# Nanobody mutations at the interface with the thioesterase YigI

The target was the medium/long-chain acyl-CoA thioesterase YigI from *Nitrogeniibacter*.

Target sequence: MGFVGAVMTHLAPGECTIELPYREELSQHHGYFHGGVIGMLADNAAGFAGYTLMPDAASVLTVEYKINLLAPAAGERMIAEGSVVRAGRNLVITRAEVFVARGDERIHCATMQQTLMTMHPA

Starting nanobody, numbered sequentially like the target: QVQLQESGGGLVQPGGSLRLSCAASGDLFSMFDIGWYRQAPGHQRELVAVKTSRGTTKYTESVKGRFTISRDNARKMVYLQMNSLKPEDTAVYYCNAELRLFSSGVPFKFDYWGQGTQVTVSS

Backbone model:
């Protein structure tokens, strides 16, 4: 059940970067990524970042997040950079910063803070 | 980013055995579901066996009792022991690493594949 076309370009303890090339199917307007796609990419990048610090066999529950859209998402690819702010035994606070790229330029188009709950194995 | 390299394929007679190995590179190997798929000419790639990051083992029905998957996270290796081989097992065998988030949201799934190793079972 993966999102077609997304590529994980970085994964390390507490860090995850996911990139998504622009396709017309992902747009709300020609050349602009759909707002729901922005949210999904951010949610996954922040979620995977938190997951890297959870115990083996744990599950992840997204408790909440807030996303702020900062600029129009017009570009050739979208980049979501997820990171852990703080990992406790049960709650993990994460962030994702989302950019759209055109060549060498990057535009910061969204920021997210997310709370995850670690669902420990029985 | 995970890279996978298979080895251990070859020509074997019916009833024989082979052991396939898959060497993985990259961090956080223990988070991935690791498995074997195979593809015969003119057919779609099919699951053979998987050992999930959560410890579950699954086999396709036609190989149960004959094939055993095992996994060594410390060495980043996965193996497929294939016993009692049949001509129908002839295929290219691919190592696969799958990463997904077990979450209530809409999780992305990421797959990484090796280049494959040929297994041929014939007299």
């Amino acid at each position: 059940m993966g999102f077609v076309g997304a590529v994980m370009t970085h994964l390390a303890p507490g860090e995850c970067t996911i990139e998504l090339p622009y396709r017309e199917e992902l747009s709300q307007h020609h050349g602009y990524f759909h707002g729901g796609v922005i949210g999904m990419l951010a949610d996954n990048a922040a979620g995977f970042a938190g997951y890297t610090l959870m115990p083996d066999a744990a599950s992840v529950l997204t408790v909440e997040y807030k996303i702020n859209l900062l600029a129009p998402a017009a570009g050739e690819r979208m980049i979501a950079e997820g990171s852990v702010v703080r990992a406790g035994r049960n709650l993990v606070i994460t962030r994702a910063e989302v950019f759209v790229a055109r060549g060498d330029e990057r535009i910061h188009c969204a920021t997210m803070q997310q709370t995850l709950m670690t669902m420990h194995p029985a | 980013q995970v890279q996978l390299q298979e080895s251990g394929g070859g020509l074997v007679q019916p009833g024989g055995s082979l052991r396939l190995s898959c060497a993985a590179s990259g961090d956080l190997f223990s988070m991935f579901d690791i498995g074997w798929y195979r593809q015969a000419p003119g057919h779609q790639r099919e699951l053979v066996a998987v050992k999930t990051s959560r410890g579950t083992t699954k086999y396709t029905e036609s190989v149960k009792g004959r094939f055993t998957i095992s996994r060594d996270n410390a060495r980043k290796m996965v193996y497929l022991q294939m016993n009692s081989l049949k001509p129908e097992d002839t295929a290219v065998y691919y190592c696969n690493a799958e990463l997904r988030l077990f979450s209530s949201g809409v999780p992305f799934k990421f797959d990484y594949w090796g280049q494959g190793t040929q297994v041929t079972v014939s007299s």

None of these nanobodies was made or assayed, and all structures and binding effects are computed predictions.

## CDR1 and the target's Asn44–Phe48 surface

The first mutant combined D27M, L28W and F108S. In the binder, Asp27 grazed target Leu11, Leu28 packed against Leu11, Ala12 and Thr52, and Phe108 lay against Ala6, Ile18, Met40, Leu41 and Asn44. Predicted binding was reduced. Trp28 shifted to Ala12 and Pro13, while Ser108 hydrogen-bonded to Asn44 but left the ring's hydrophobic partners for Met1 and Phe48. Either rearrangement could have been costly.

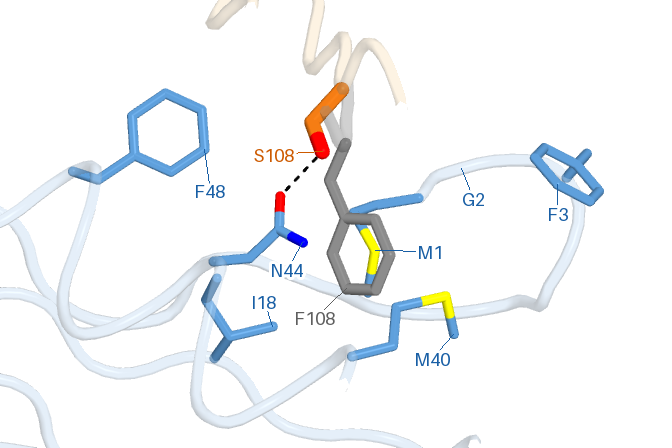
F108S near target Ile18, Met40, Asn44 and Phe48, with the old side chain gray, the new one orange and target residues blue. Each close-up shows one of several predicted models, with close polar atoms joined by dashes; the text counts only contacts that most of the models share.

L28D and F102L replaced the same CDR1 leucine and a CDR3 residue whose backbone hydrogen-bonded to that of target Val60. The pair came out behind in the prediction. Asp28 made no lasting contact, plausibly because a carboxylate suited the largely nonpolar patch poorly, and Leu102 lost the backbone bond.

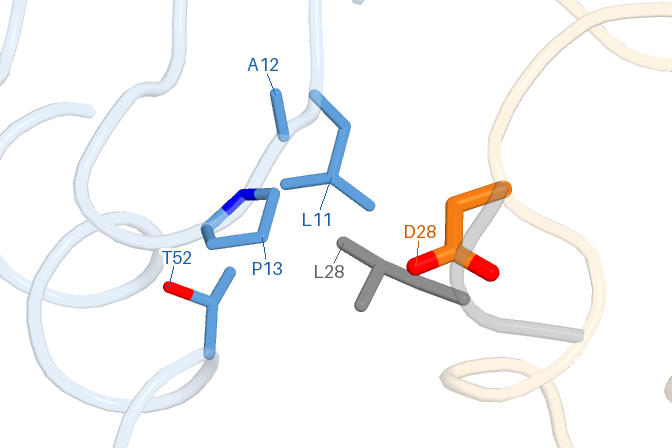
L28D beside target Leu11, Ala12 and Thr52.

R54H, L101I and Y112L altered an arginine bonded to the backbone of target Ala57 and Ala58, a leucine resting on Gly47, Phe48, Tyr51 and Val60, and a tyrosine brushing Met8. They were predicted to destabilize the complex. The shorter His54 lost the hydrogen bonds, β-branched Ile101 no longer reached Tyr51, and Leu112 left Met8; each loss may have contributed.

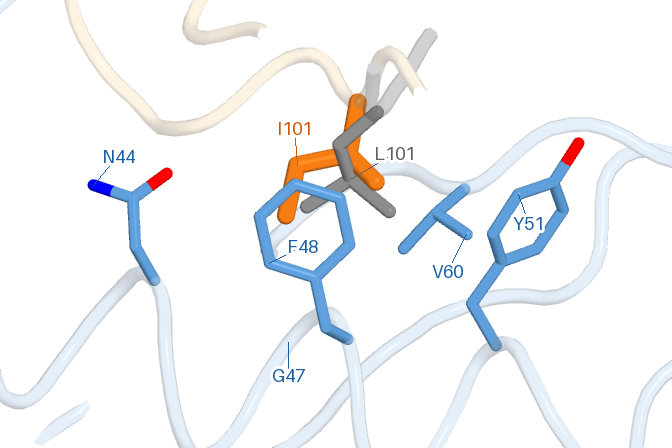
L101I among target Gly47, Phe48, Tyr51 and Val60.

## CDR3 and the target's N-terminal segment

V106Y and F110L were applied to the starting nanobody, still the working design. Its Val106 touched target Met40 and Asn44, and Phe110 filled a site lined by Ala6, Val7, Met8, Ile18 and Phe48. The mutations were predicted to impair binding. Tyr106 gained a hydrogen bond to Asp43, but Leu110 retained only Met8, suggesting that it underfilled the site.

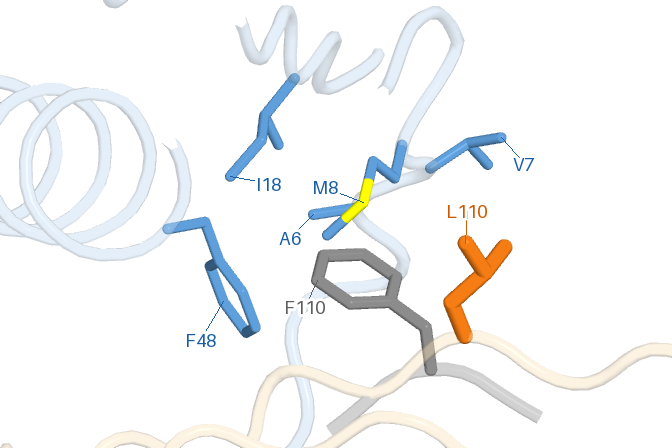
F110L with target Ala6, Val7, Met8, Ile18 and Phe48.

R100I, K109G and F110S removed that ring along with binder residues that only skimmed target Phe48 and Tyr51 (Arg100) and Met1 (Lys109). This mutant fell far behind in the prediction, and no reliable binding mode emerged. Loss of the aromatic anchor was a likely cause, although glycine could also have loosened the loop.

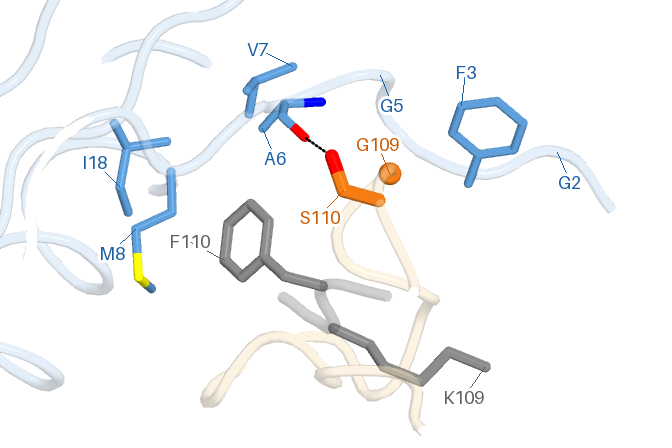
F110S and K109G near target Ala6, Val7, Met8 and Ile18.

## The Ala57–Val60 stretch and the Met8 pocket

R54K and F102Y changed the binder residues bonded to the target backbone at Ala57, Ala58 and Val60. Predicted binding was essentially unchanged, so the working design was kept. Lys54 merely packed on Ala57 and Tyr102 grazed Val60, implying that the lost hydrogen bonds were not decisive here.

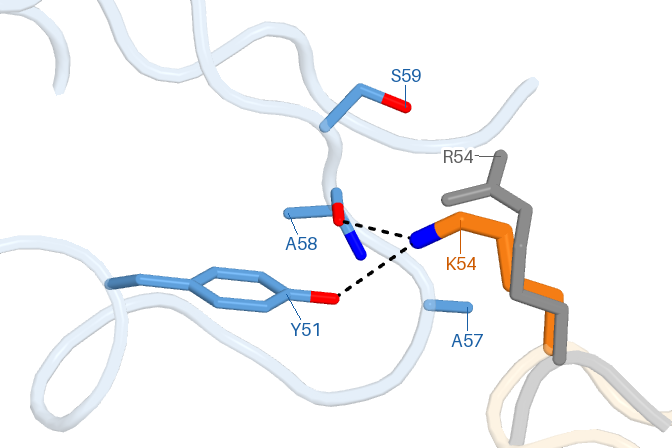
R54K beside target Ala57, Ala58 and Ser59.

K109E and Y112F involved binder residues in glancing contact with target Met1 and Met8, respectively. The mutant came out about level in the prediction and was not retained. Glu109 gained a backbone bond to Met1, and Phe112 still brushed Met8. These peripheral positions apparently tolerated a charge reversal and the loss of a hydroxyl.

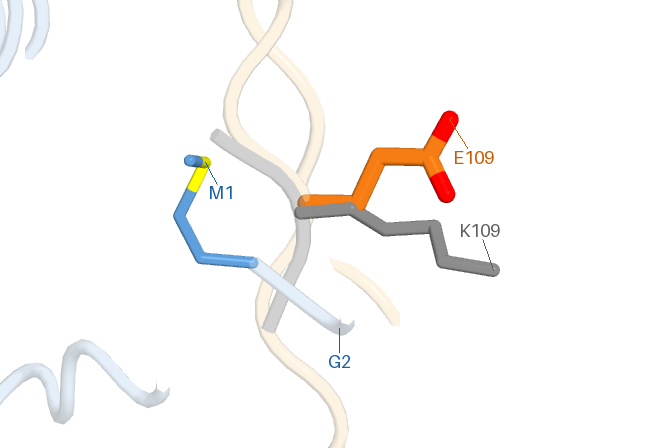
K109E next to target Met1 and Gly2.

F102Y and F110W modified the binder's link to target Val60 and its ring in the pocket around Met8. Predicted binding declined. Trp110 kept the same partners, but Tyr102 left Val60, and binder Phe108 lost its Leu41 contact and its backbone bond to Asn44. The larger indole may have disturbed the neighboring loop.

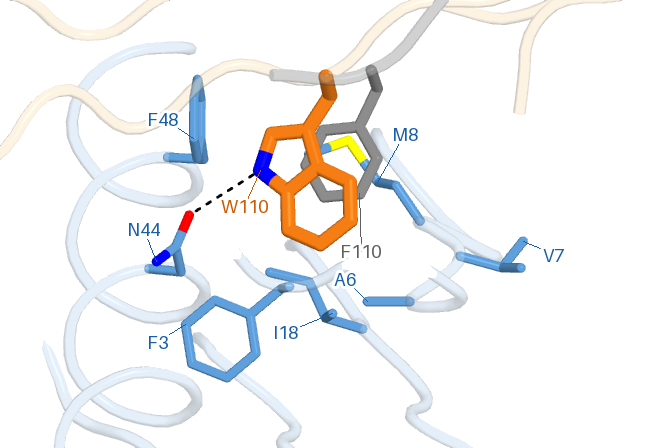
F110W among target Ala6, Met8, Ile18, Asn44 and Phe48.

M31Q and S103F replaced a binder methionine lying on target Tyr51 and Thr52 and a serine just touching Val60 and Thr62. They were predicted to destabilize the complex severely, and the binder could not be placed with confidence. A phenyl ring may have been too bulky at position 103, but its effect could not be separated from that of Gln31.

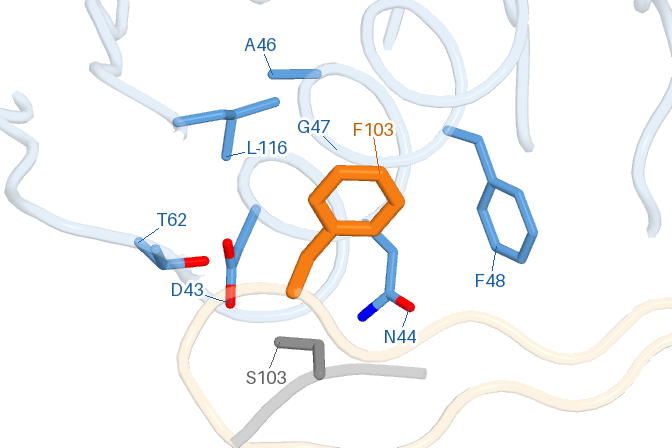
S103F, with the mutant laid onto the working design's pose, near target Asn44, Gly47, Phe48 and Thr62.

F102Y and F110Y added hydroxyls to the binder rings near target Val60 and Met8. Predicted binding stayed about the same, and the pair was set aside. Tyr110 preserved the pocket contacts and hydrogen-bonded to Asn44. However, binder Phe108 withdrew from Ala6, Ile18 and Leu41, and Tyr102 lost its backbone bond, perhaps offsetting the gain.

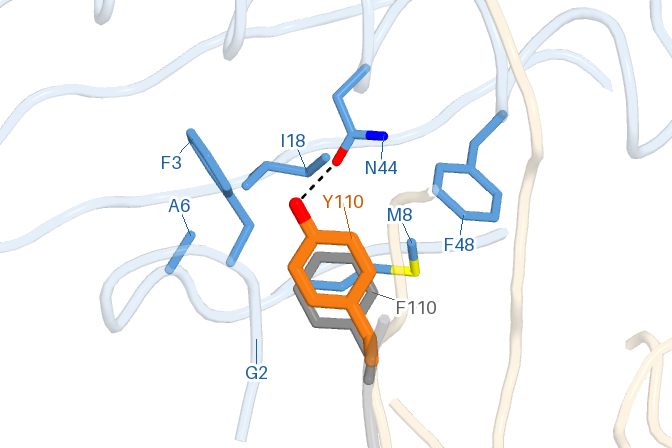
F110Y with target Ala6, Met8, Ile18, Asn44 and Phe48.

L99I and F110Y changed two binder residues that both packed against target Met8 and Phe48. This combination was predicted to improve binding and became the working design. Ile99 kept both partners, while Tyr110 again bonded to Asn44 and now also reached Met1. Tyrosine seemed to suit a nonpolar pocket with a polar rim, although the advantage over the previous mutant could have come from Ile99 or from retaining Phe102.

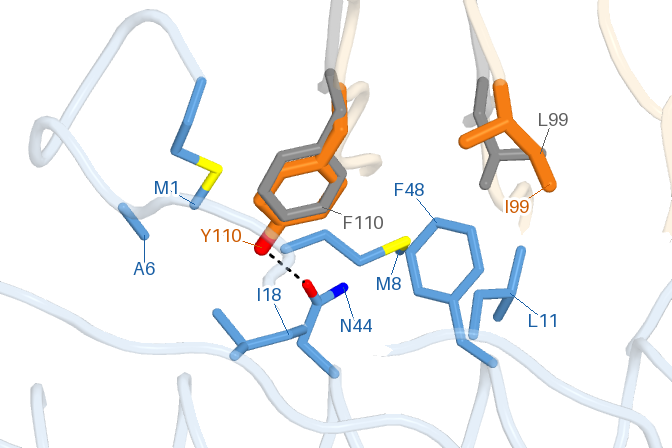
F110Y and L99I around target Met8, Ile18, Asn44 and Phe48.

## The Val60–Thr62 strand and the Asp56 loop

S104G and Y110A trimmed a binder serine that skimmed target Val60, Leu61 and Thr62, along with the pocket tyrosine. The mutant came out behind in the prediction. Gly104 lost touch with the strand, and Ala110 reached only Met8. As with leucine, a smaller side chain probably left the pocket underfilled.

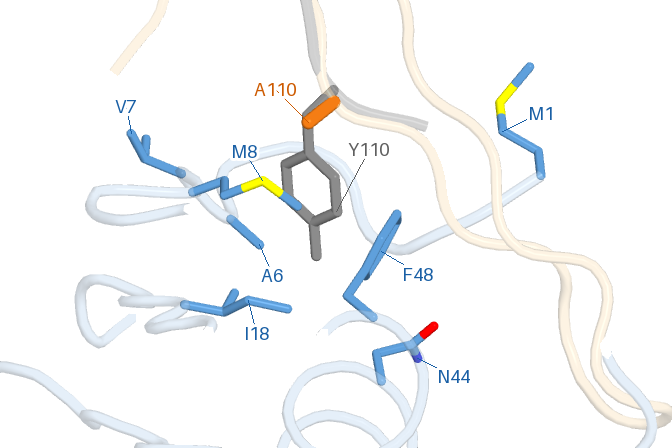
Y110A facing target Ala6, Met8, Ile18, Asn44 and Phe48.

M31K and S104N revisited the binder positions over target Tyr51 and Thr52 and alongside Val60–Thr62. They were predicted to stabilize the complex, and both were carried forward. Lys31 kept the methionine's packing while adding a salt bridge to Asp56 and hydrogen bonds to the backbone of Tyr51 and Met54, as befits a long aliphatic chain with a charged tip. Asn104 packed on Leu61 and hydrogen-bonded to Val60 and Thr62. Either set of contacts could have explained the gain.

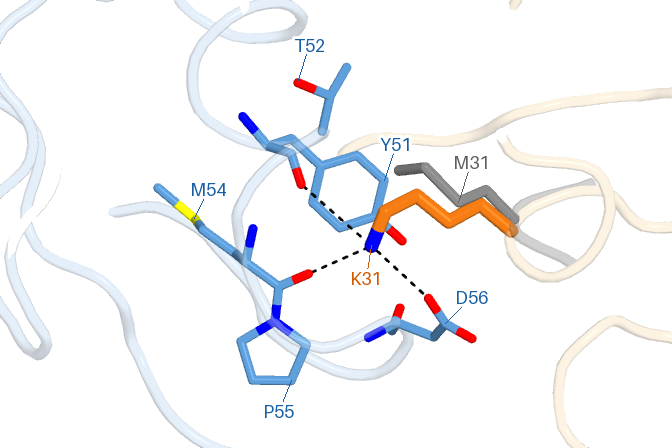
M31K beside target Tyr51, Thr52, Met54 and Asp56.

## CDR3 over the Asn44–Phe48 helix

F102Y and F108Y were introduced where binder Phe102 bonded to the backbone of target Val60 and Phe108 now rested on Met1, Asn44 and Phe48. Predicted binding was little changed, and the working design stood. Tyr102 kept the backbone bond, and Tyr108 stayed on Asn44 and Phe48. Neither hydroxyl found a target partner, which may explain the neutral result.

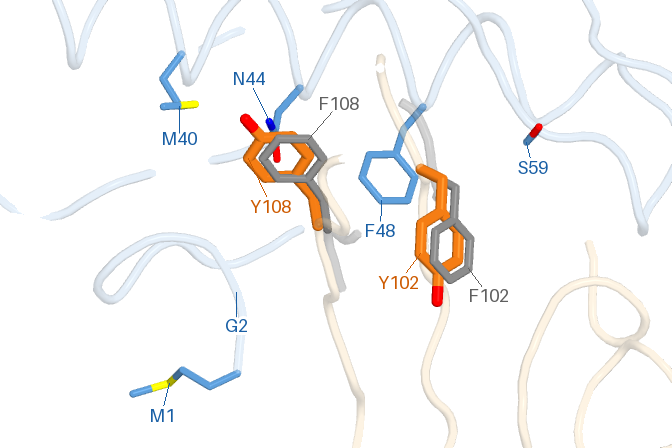
F108Y and F102Y near target Met1, Asn44, Phe48 and Ser59.

V106G, P107V and F108Y altered that same ring and the two preceding binder residues, which by then had no persistent target contact. The mutant came out ahead in the prediction and replaced the working design. Gly106 and Val107 remained off the target, Tyr108 exchanged Met1 for Met40, and binder Phe102 gained Ser59. These modest shifts did not clearly explain the result; a change in loop geometry was possible.

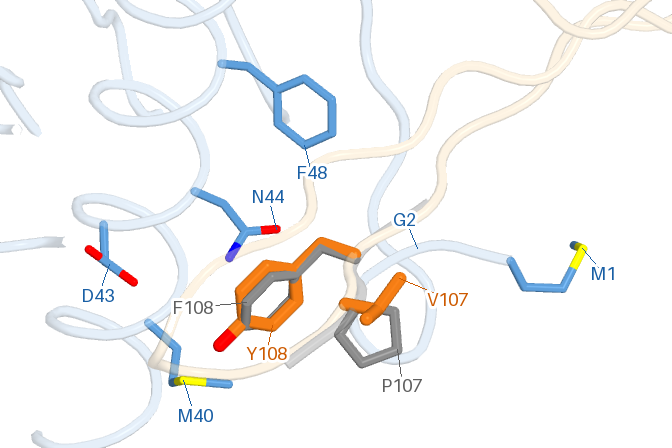
F108Y and P107V near target Met40, Asn44 and Phe48.

D27Q, F102Y and Y108P changed binder residues that touched target Ala12 and Pro13, Ser59 and Val60, and Met40, Asn44 and Phe48, respectively. Predicted binding was improved, and all three were kept. Gln27 retained only Ala12, Tyr102 preserved its contacts, and Pro108 still lay on Asn44 and Phe48. The contacts offered no clear explanation, though proline may have stiffened the loop. A large ring at position 108 thus appeared dispensable in this background.

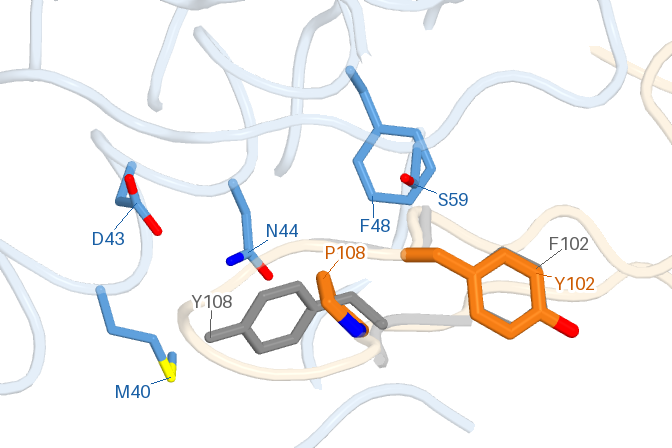
Y108P and F102Y near target Met40, Asn44, Phe48 and Ser59.

I99Q, N104T and D111N replaced the binder isoleucine on target Met8, Phe48 and Tyr51, the asparagine along Val60–Thr62, and an aspartate bonded to the Met1 backbone. They were predicted to impair binding sharply. Gln99 retained only Phe48, Thr104 disengaged from the strand, and Asn111 lost the hydrogen bond. Hydrophobic packing and polar anchoring probably suffered together.

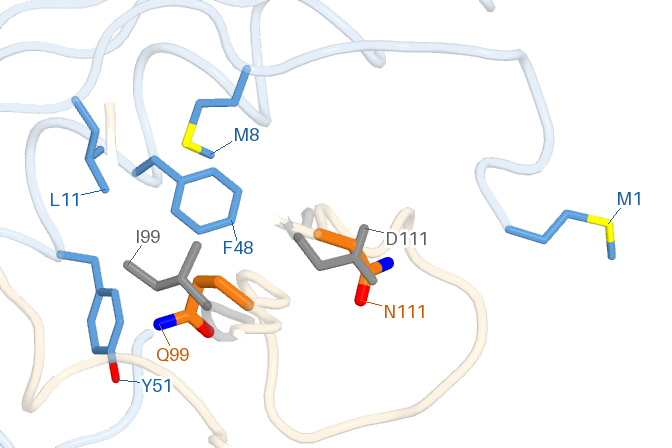
I99Q and D111N near target Met1, Met8, Phe48 and Tyr51.

## The resulting interface

The best design was the working design produced by D27Q, F102Y and Y108P. Relative to the start, it carried D27Q, M31K, L99I, F102Y, S104N, V106G, P107V, F108P and F110Y. It came out far ahead in the prediction, with a confidently modelled interface.

Final sequence: QVQLQESGGGLVQPGGSLRLSCAASGQLFSKFDIGWYRQAPGHQRELVAVKTSRGTTKYTESVKGRFTISRDNARKMVYLQMNSLKPEDTAVYYCNAEIRLYSNGGVPKYDYWGQGTQVTVSS

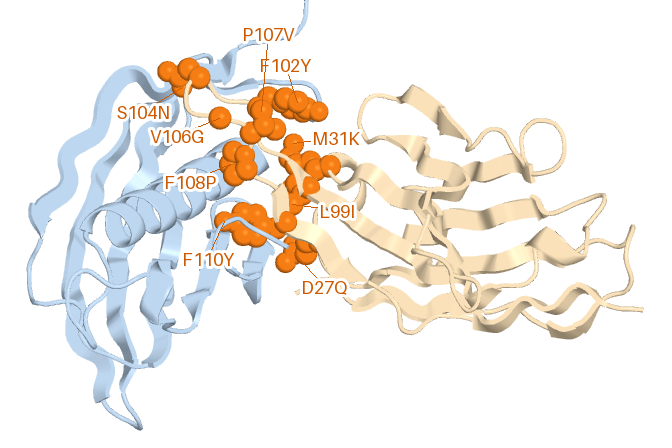
The whole final complex, with the target pale blue, the binder pale orange and side chains that differ from the start as orange spheres.

Because mutations came in groups, the preferences at single positions remained inferences. The predictions favored a hydrophobic core on target Met8, Phe48 and Tyr51, supplied by binder Ile99, Leu101 and a six-membered aromatic ring at 110, preferably a tyrosine reaching Asn44. Around it, they favored binder Leu28 on target Leu11, Ala12 and Thr52, Lys31 paired with Asp56, and an aromatic residue at 102 with Asn104 bonding along the Val60–Thr62 strand. Binder position 54 accepted arginine or lysine, positions 109 and 112 tolerated change, and 108 accepted proline once Tyr110 and the remodelled loop were in place.

The predictions argued against combinations that shrank the ring at binder position 110 or enlarged it to tryptophan, placed aspartate or tryptophan at 28, made 99 polar, put a bulky ring at 103, or gave up the strand contacts at 104.